# Supplementary Note: Side-Chain Changes in a Minibinder Against a Plastocyanin-Like Domain

## The covered surface

The binder covered a face of the target built mostly from strands, with a few loop residues at its edges. Nonpolar side chains made up much of this face, interspersed with acidic residues, arginines and tyrosines. The target was a plastocyanin-like domain-containing protein from the fungus *Sistotremastrum*; the sequence used may be one domain of it. The binder was a 64-residue minibinder. Every structure, and every gain, loss or absence of change described here, was estimated by computation, not measured.

Target sequence: MPSLTTAYEVLLEVTNDTSDPITVEILREGIVWNSGPVILLRPHEGLTLILEAGSTYKYTFKNTNARVANVKVRSWRDLNLGVMDVFPSTMPSRMPGIGAVTVQPVEGVTINYIHRDVRSCPPS

Starting design: LRYIKNIILSYFKKNGAKIEILIRPPRDSDDDVYEAYVYIYKDGKVEIYKLIIRGKKVDIYRLQ

Structure prediction before any mutation:
């Protein structure tokens, strides 16, 4: 029996619920270049990902402050993910100097932050 | 959205290939225009297609 006939799809709805634009890239392990399309998500825009349930998918989110989040998704049900779950607008220097912080904002989504937020205030 | 999914799968539904689909809904100025990116994983290769869907009309561009 082919295993593909038992797979079902889940939807990941990504919504930019912030006032800042962000970009989303599909991250592929084993590919030397990340030259795939870069998806600009303006404020209040969304996108839909159609995924195999239970498979693992990886995305890179970047905001205008050079913050980078690697978002790992593995789910058996439809998900909603807001950009505010990825880059909270009130993310002060409460986590300064931590280059590899992992959070799980919703079930099925794991976020690793790569950029250190050591310069949280403008230079004077 | 379900009809957009079915349209895309009708072009790319093949046995033995894993598919990942990203759908961008219409923007304010482009009512009824969907953009989609389809990743097809087959035999250790990745093919990437961009689709522009205007109602029943589908334009397909291979990116990789």
């Amino acid at each position: 029996m082919p295993s593909l006939t038992t797979a079902y799809e889940v939807l990941l709805e990504v919504t930019n619920d912030t006032s800042d634009p962000i970009t989303v890239e599909i991250l592929r392990e084993g590919i030397v270049w990340n030259s795939g399309p870069v998806i600009l998500l303006r404020p209040h825009e969304g996108l839909t990902l159609i995924l195999e349930a239970g498979s693992t998918y990886k995305y890179t989110f970047k905001n205008t402050n050079a913050r980078v989040a690697n978002v790992k998704v593995r789910s058996w049900r439809d998900l909603n993910l807001g950009v505010m779950d990825v880059f909270p607008s009130t993310m002060p220097s409460r986590m300064p100097g931590i280059g590899a912080v992992t959070v799980q904002p919703v079930e099925g989504v794991t976020i690793n932050y790569i950029h250190r937020d050591v310069r949280s205030c403008p230079p004077s | 959205l379900r009809y957009i999914k079915n349209i895309i799968l009708s072009y790319f539904k093949k046995n033995g290939a894993k598919i990942e689909i990203l759908i961008r809904p219409p923007r304010d100025s482009d009512d009824d225009v969907y953009e989609a990116y389809v990743y097809i994983y087959k035999d250790g290769k990745v093919e990437i297609y961009k689709l522009i869907i205007r109602g029943k009309k589908v334009d397909i561009y291979r990116l990789q």

In the starting model, the binder's first strand ran alongside a target strand, with backbone hydrogen bonds from Ile21 to the target's Ile50 and from Ile23 to its Thr48. The binder's helix lay over Ile50, and its second strand crossed Ile26, Arg28, Pro37 and Ile39. Mutations were tried in turn on the best design so far, the incumbent.

## The first strand, from Tyr59 to Leu40

Variant E20I had lower predicted affinity for the target than the incumbent, here the starting design, which was retained. Glu20, on the first strand, had packed on the target's Ile26 and Tyr57 and hydrogen-bonded to Tyr59. Ile20 packed on Ile26 and Leu49 instead, and the whole pose shifted, costing Arg27 its salt bridge with the target's Glu45. A likely reason is that isoleucine's nonpolar side chain could not replace the hydrogen bond to Tyr59.

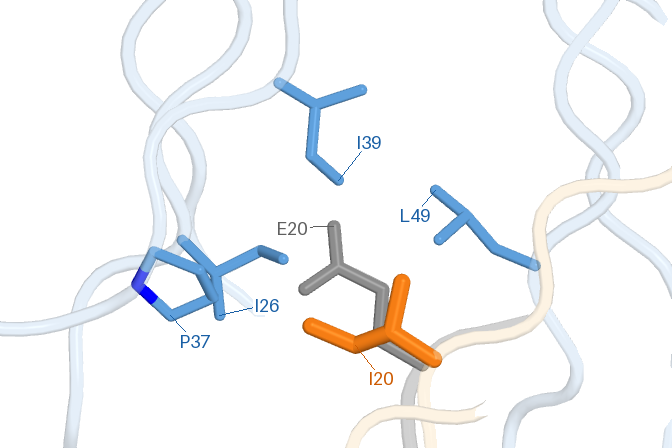
E20I, with the old side chain in gray, the new one in orange and the target's Ile26, Pro37, Ile39 and Leu49 in blue; the old binder is laid onto the new pose. Here and below, any dashes link polar atoms that lie close in one sampled model; a bond that most other predictions lack is treated as absent in the text.

With I23V, R24Q and S29A made together, the binder was predicted to bind the target better, and this variant became the incumbent. Val23 kept the backbone pairing with Thr48 and the packing on Ile50. Gln24 still packed on the target's Ile39 but lost the arginine's hydrogen bond to the backbone of Leu40. Residue 29, in a loop, had no steady target contact before or after. Elsewhere, the binder's Arg2 gained a salt bridge with the target's Asp78. These mixed changes did not show which mutation helped.

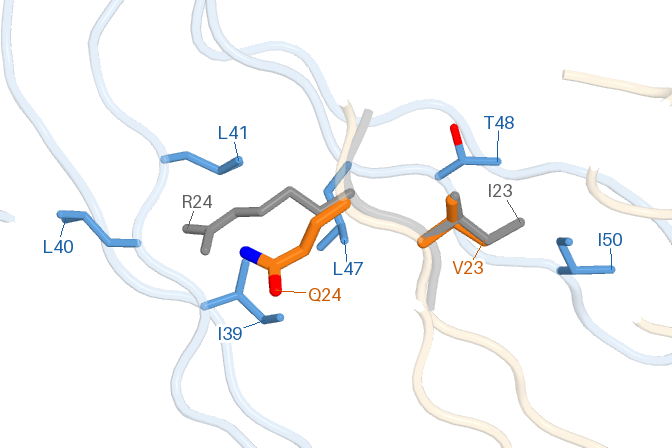
I23V and R24Q beside the target's Ile39, Leu40, Leu41, Leu47, Thr48 and Ile50.

## The helix over Ile50 and the neighboring strand

It would seem that K5Y left predicted affinity for the target lower, so the incumbent stood. Lys5, on the binder's helix, had packed on the target's Ile50. Tyr5 kept that contact and added packing and a hydrogen bond to the target's Glu9, but the binder's Leu9 stopped packing on Glu9 and Arg2 lost its salt bridge with Asp78. Loss of lysine's positive charge near acidic Glu9 may have contributed.

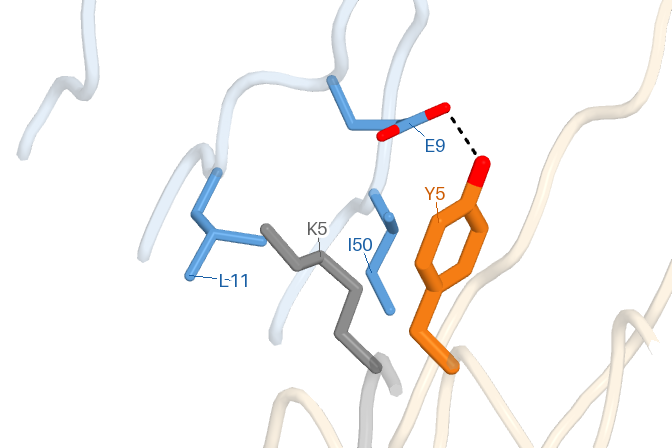
K5Y beside the target's Glu9, Leu11 and Ile50.

There was reason to expect that L1M, I7L and L22A together made binding to the target stronger, and all three were carried forward. Met1 still packed on the target's Thr48, and residue 7 made no steady contact in either form. On the first strand, Leu22 had packed on the target's Ile26 and Leu49; Ala22 made only light contact with its surroundings. Gln24 gained a hydrogen bond to the backbone of Leu40, although Arg2 lost its contacts with Leu11 and Asp78. The smaller residue at 22 may have suited this crowded nonpolar patch, but the gain belonged to the group.

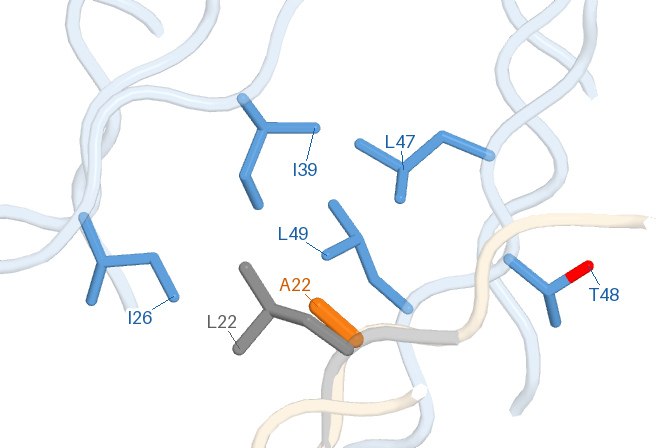
L22A beside the target's Ile26, Ile39, Leu47, Thr48 and Leu49.

Under K5Y, now placed in the new incumbent, the interface with the target was again predicted to become weaker, and the mutation was set aside. As before, Tyr5 retained Ile50 and gained packing and a hydrogen bond to the target's Glu9, while the binder's Leu9 lost its packing there. Arg2 had no salt bridge left to lose in this background, so that loss was not needed for the decline. The missing positive charge remained a plausible reason.

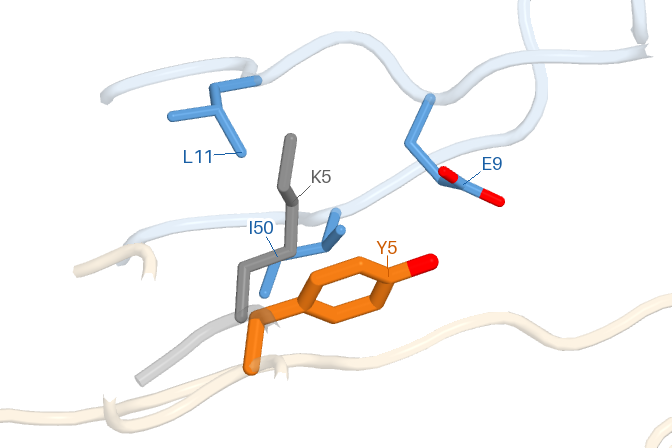
K5Y in the later background, beside the target's Glu9, Leu11 and Ile50.

## Across the paired strands

The binder with E20I, V23P and Y41F was expected to bind the target far less avidly than the incumbent, which was kept. Glu20 had packed on the target's Tyr57 and Tyr59 and hydrogen-bonded to Tyr59, Val23 had paired through its backbone with Thr48, and Tyr41, on the second strand, had lightly touched Ile26 and Arg28. The variant could not be placed reliably on the target, so its new contacts were unknown. Proline is poorly suited to a paired strand, which may have mattered, but the three effects could not be separated.

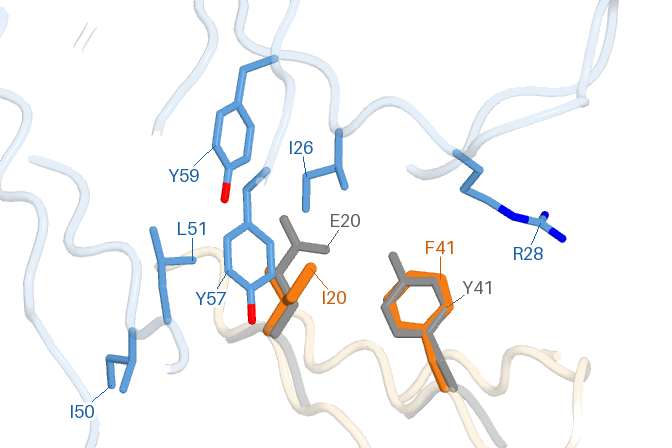
E20I and Y41F beside the target's Ile26, Arg28, Ile50, Leu51, Tyr57 and Tyr59, with the variant laid onto the earlier design's pose.

Variant K18Q had lower predicted affinity for the target than the incumbent and was not adopted. Lys18, near the start of the first strand, had packed on the target's Tyr57. Gln18 instead hydrogen-bonded to Arg28 and Tyr57, and Lys14 gained a salt bridge with the target's Glu52. Despite these additions, the prediction fell, perhaps because neutral glutamine gave up a positive charge in a neighborhood containing acidic residues.

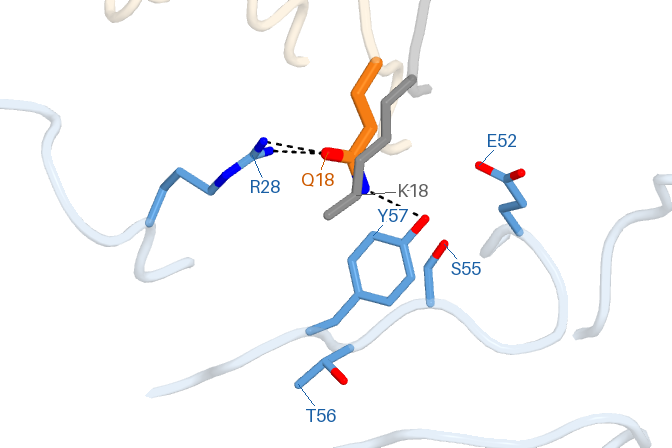
K18Q beside the target's Arg28, Glu52, Ser55, Thr56 and Tyr57.

With K5I, the binder was predicted to bind the target worse, and the incumbent was unchanged. Ile5 kept the helix's packing on Ile50 and added the target's Leu11, while Glu20 lost its packing on Tyr59. The extra nonpolar contact evidently did not compensate in the model. As with tyrosine at this position, the loss of lysine's positive charge offered a plausible explanation.

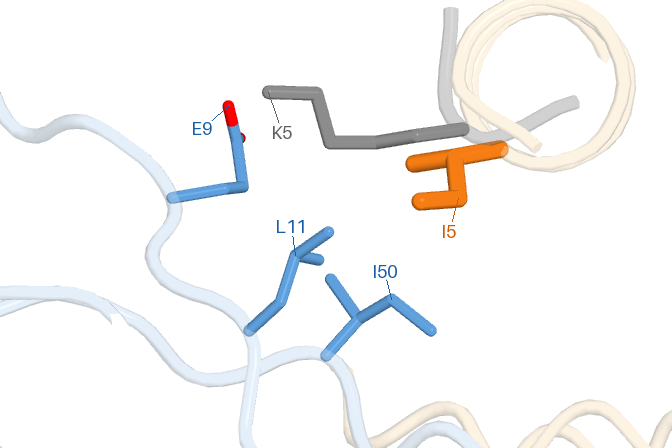
K5I beside the target's Glu9, Leu11 and Ile50.

It would seem that L9Q, R27Q and Y37Q together left predicted affinity for the target far lower, and none was retained. On the helix, Gln9 exchanged leucine's packing on the target's Glu9 for a hydrogen bond. In the loop, Arg27 had sat close to the like-charged Arg42, and Gln27 made no steady contact. Gln37, on the second strand, still packed on Pro37 and Ile39. Glutamine is a less natural partner than tyrosine for those nonpolar residues, but the contacts did not explain so large a drop.

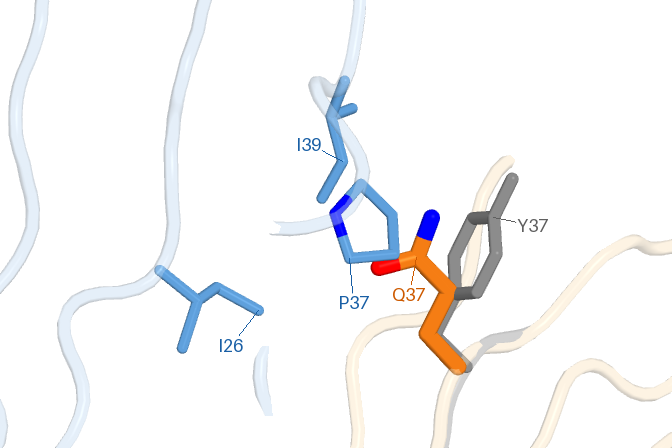
Y37Q beside the target's Ile26, Pro37 and Ile39.

There was reason to expect that E20A, A22S and Y39K together made binding to the target much weaker, and the incumbent remained in place. Glu20 had held Tyr57 and Tyr59, Ala22 had lain lightly against the nonpolar patch, and Tyr39, on the second strand, had packed on the target's Ile26 and Pro37. No dependable bound arrangement was predicted for the variant. Lysine's charge at position 39 would be a poor match for Ile26 and Pro37, though the blame could not be assigned to it alone.

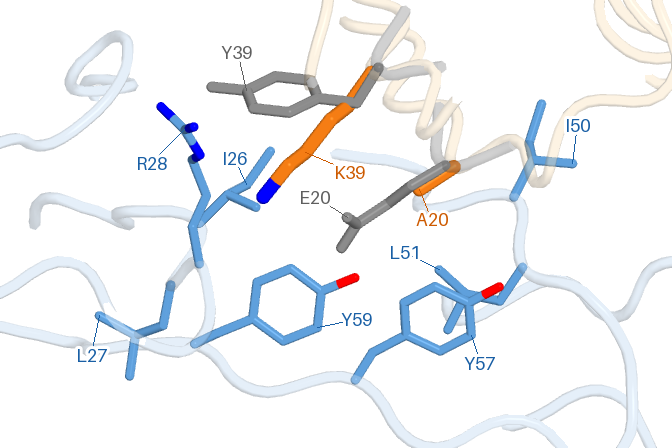
E20A and Y39K beside the target's Ile26, Leu27, Arg28, Ile50, Leu51, Tyr57 and Tyr59, with the variant laid onto the earlier design's pose.

## The second strand, over Ile26 and Arg28

Under Y39L, the interface with the target was predicted to become stronger, and the variant became the incumbent. Leu39 kept the packing on Ile26 but gave up Pro37. Nearby, Tyr41 gained a hydrogen bond to the backbone of the target's Glu29, Ile48 packed on Arg28, and Lys18 packed on Glu52. This was a single mutation, so the predicted gain was its own; a fully nonpolar side chain may simply have matched Ile26 better.

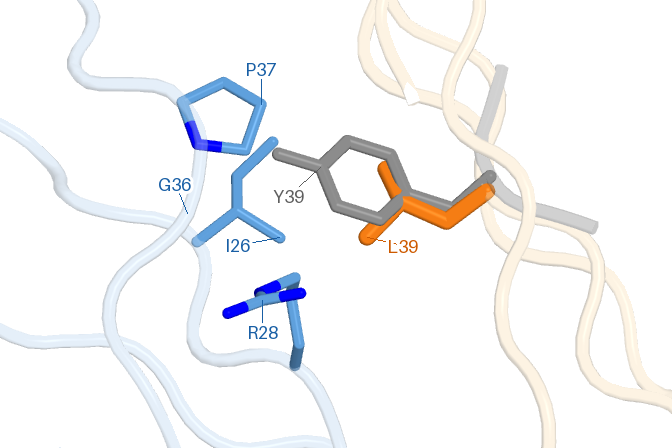
Y39L beside the target's Ile26, Arg28, Gly36 and Pro37.

The binder with E20F, I21L and Y41Q was expected to bind the target less avidly than the incumbent, so the group was dropped. Phe20 packed on Ile26 and Tyr57 but lost both the packing on Tyr59 and the hydrogen bond to it. Leu21 preserved the backbone pairing and packing with Ile50. Gln41 kept tyrosine's hydrogen bond to the backbone of Glu29 but not its packing on Arg28 and Glu29. Phenylalanine's inability to replace glutamate's hydrogen bond was one likely cause among the three mutations.

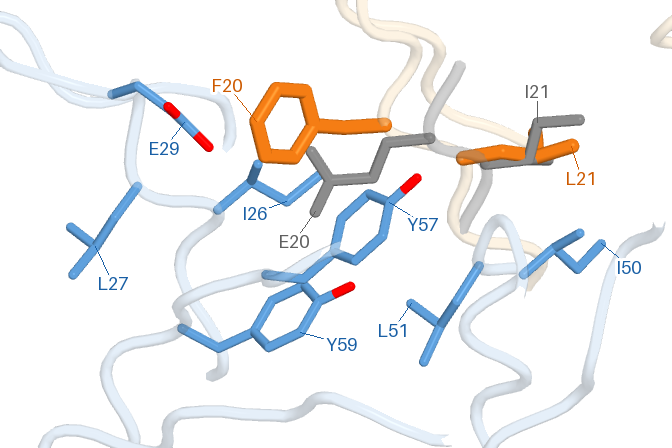
E20F and I21L beside the target's Ile26, Leu27, Glu29, Ile50, Leu51, Tyr57 and Tyr59.

## The rim, from Glu9 and Glu52 to Arg28

Variant I19F, V23W and I48W had far lower predicted affinity for the target than the incumbent, which was retained. On the first strand, Phe19 kept the backbone hydrogen bonds to Glu52 and Tyr57 and newly packed on Glu9, Ile50 and Glu52. Trp23 kept its pairing with Thr48 and packed on it. On the third strand, Trp48 held Arg28 and Pro37 and added Gly36. The contacts therefore grew while the prediction collapsed, and they did not explain why.

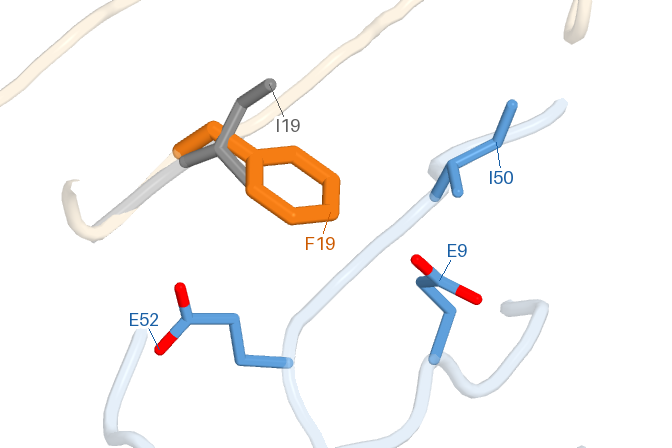
I19F beside the target's Glu9, Ile50 and Glu52.

With I19K, A22K and L39I, the binder was predicted to bind the target far worse, and none was carried forward. Ile19 had contributed backbone hydrogen bonds to Glu52 and Tyr57, Ala22 had lightly touched the nonpolar patch, and Leu39 had packed on Ile26. The variant had no trustworthy bound position, leaving its contacts undefined. A charged lysine at 22 would suit that patch badly, but the grouping left its share uncertain.

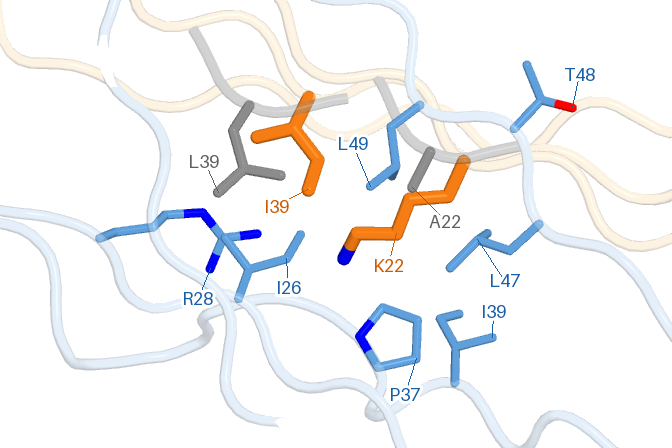
A22K and L39I beside the target's Ile26, Arg28, Pro37, Ile39, Leu47, Thr48 and Leu49.

It would seem that A17V, Y41L and V46R together left predicted affinity for the target far lower, and the incumbent survived. Val17, in a loop, lost alanine's light touch on Glu52. Leu41 lost all of tyrosine's steady contacts, including the hydrogen bond to the backbone of Glu29. On the third strand, Arg46 packed on Arg28 and Asn34 and hydrogen-bonded to the backbone of Ser35. Placing Arg46 near the like-charged Arg28 may have been unfavorable, though the other changes could have contributed.

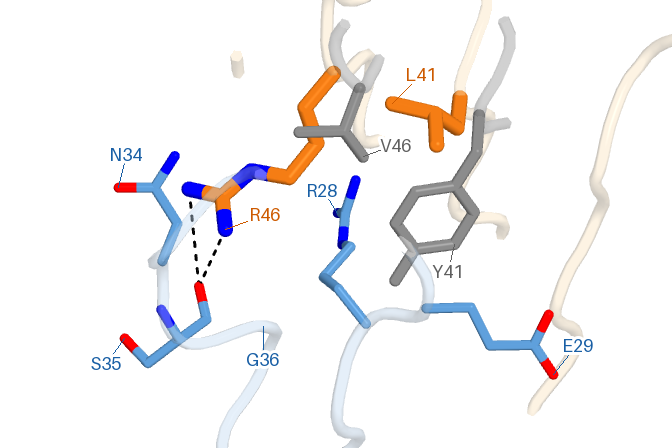
V46R and Y41L beside the target's Arg28, Glu29, Asn34, Ser35 and Gly36, with the old binder laid onto the new pose.

There was reason to expect that E20D made binding to the target weaker, and glutamate was kept. Asp20 retained the packing on Tyr57 and Tyr59 and the hydrogen bond to Tyr59. The losses lay beside it: Lys18 no longer packed on Glu52, and Ile19 lost its backbone hydrogen bond to that residue. Aspartate has the same charge but a shorter side chain, which may have disturbed how the strand settled.

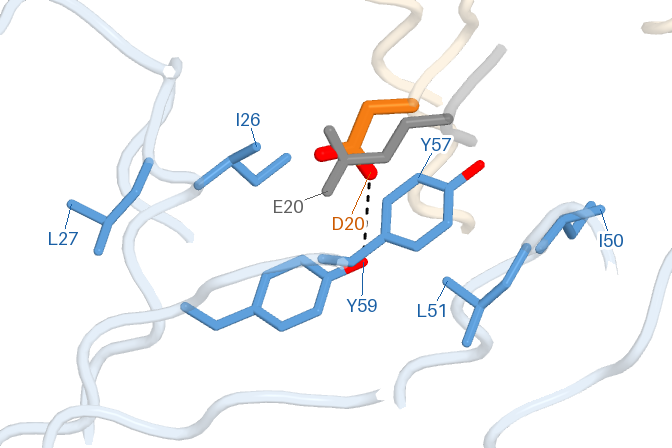
E20D beside the target's Ile26, Leu27, Ile50, Leu51, Tyr57 and Tyr59.

Under I19H, E20D and V23W, the interface with the target was predicted to become much weaker, and the group was rejected. His19 gained a hydrogen bond to Glu9 and kept the backbone bond to Tyr57, but lost the one to Glu52. Asp20 held both tyrosines, and Trp23 again paired with and packed on Thr48. E20D alone had already been predicted to weaken binding, so it may have contributed; the contacts did not account for the rest of the drop.

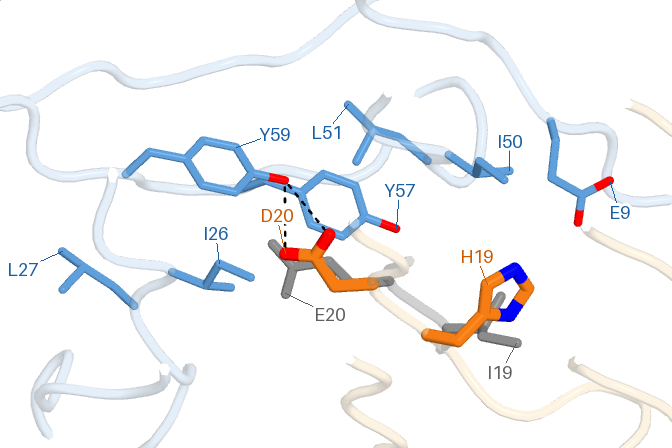
E20D and I19H beside the target's Glu9, Ile26, Leu27, Ile50, Leu51, Tyr57 and Tyr59.

The binder with K18R, I19L and P26L was expected to bind the target more avidly than the incumbent, and it took over that role. Lys18 had formed a salt bridge with Glu29, packed on Glu52 and Tyr57, and hydrogen-bonded to the backbone of Thr56. Arg18 formed salt bridges with both Glu29 and Glu52, giving up Tyr57 and Thr56. Leu19 lost the backbone hydrogen bonds and only grazed the surface, while residue 26, in a loop, made no steady contact in either form. The second salt bridge was a plausible source of the gain, but the mutations were not tested apart.

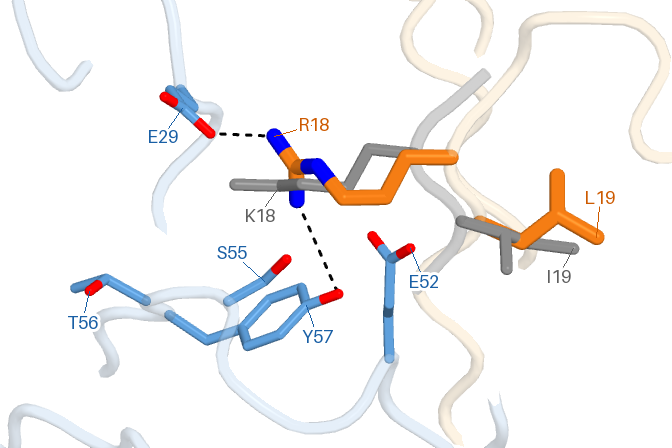
K18R and I19L beside the target's Glu29, Glu52, Ser55, Thr56 and Tyr57.

## The complete interface

This last variant was the best overall, with predicted binding far stronger than that of the starting design.

Final design: MRYIKNLILSYFKKNGARLEIAVQPLRDADDDVYEAYVLIYKDGKVEIYKLIIRGKKVDIYRLQ

Its modelled interface was confident. Besides the contacts already described, Lys14 formed a salt bridge with the target's Glu9, and Arg27 formed one with Glu45 despite lying near Arg42.

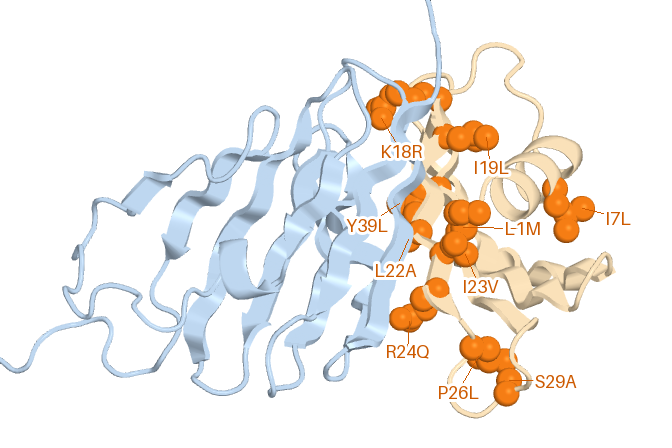
The whole final complex, with the target in pale blue, the binder in pale orange and the side chains that differ from the start as orange spheres.

## What this target wants from a binder

The predictions favored a first strand that paired with Thr48 and Ile50 and carried glutamate at position 20, facing Tyr57 and Tyr59. Isoleucine and even aspartate there were predicted to be worse on their own, and alanine and phenylalanine appeared only in losing groups. At position 18, they favored a positive charge toward Glu29 and Glu52: glutamine alone was worse, while arginine arrived within an improved group. Lysine was likewise preferred at position 5, over Ile50 and near Glu9, to either tyrosine or isoleucine.

Against the nonpolar patch, the predictions favored leucine at 39 and, less certainly, small alanine at 22. Lysine at either position appeared only in groups that fared far worse. Tyrosine at 41 was best left alone, since phenylalanine, glutamine and leucine all came in losing groups. Valine at 23 was the safer choice over proline or tryptophan, and arginine at 46, near the target's Arg28, was best avoided, though none of these was tested singly. The broader lesson was that added contacts did not guarantee a better prediction: keeping the strands paired and matching charge and polarity to the target were the more dependable guides.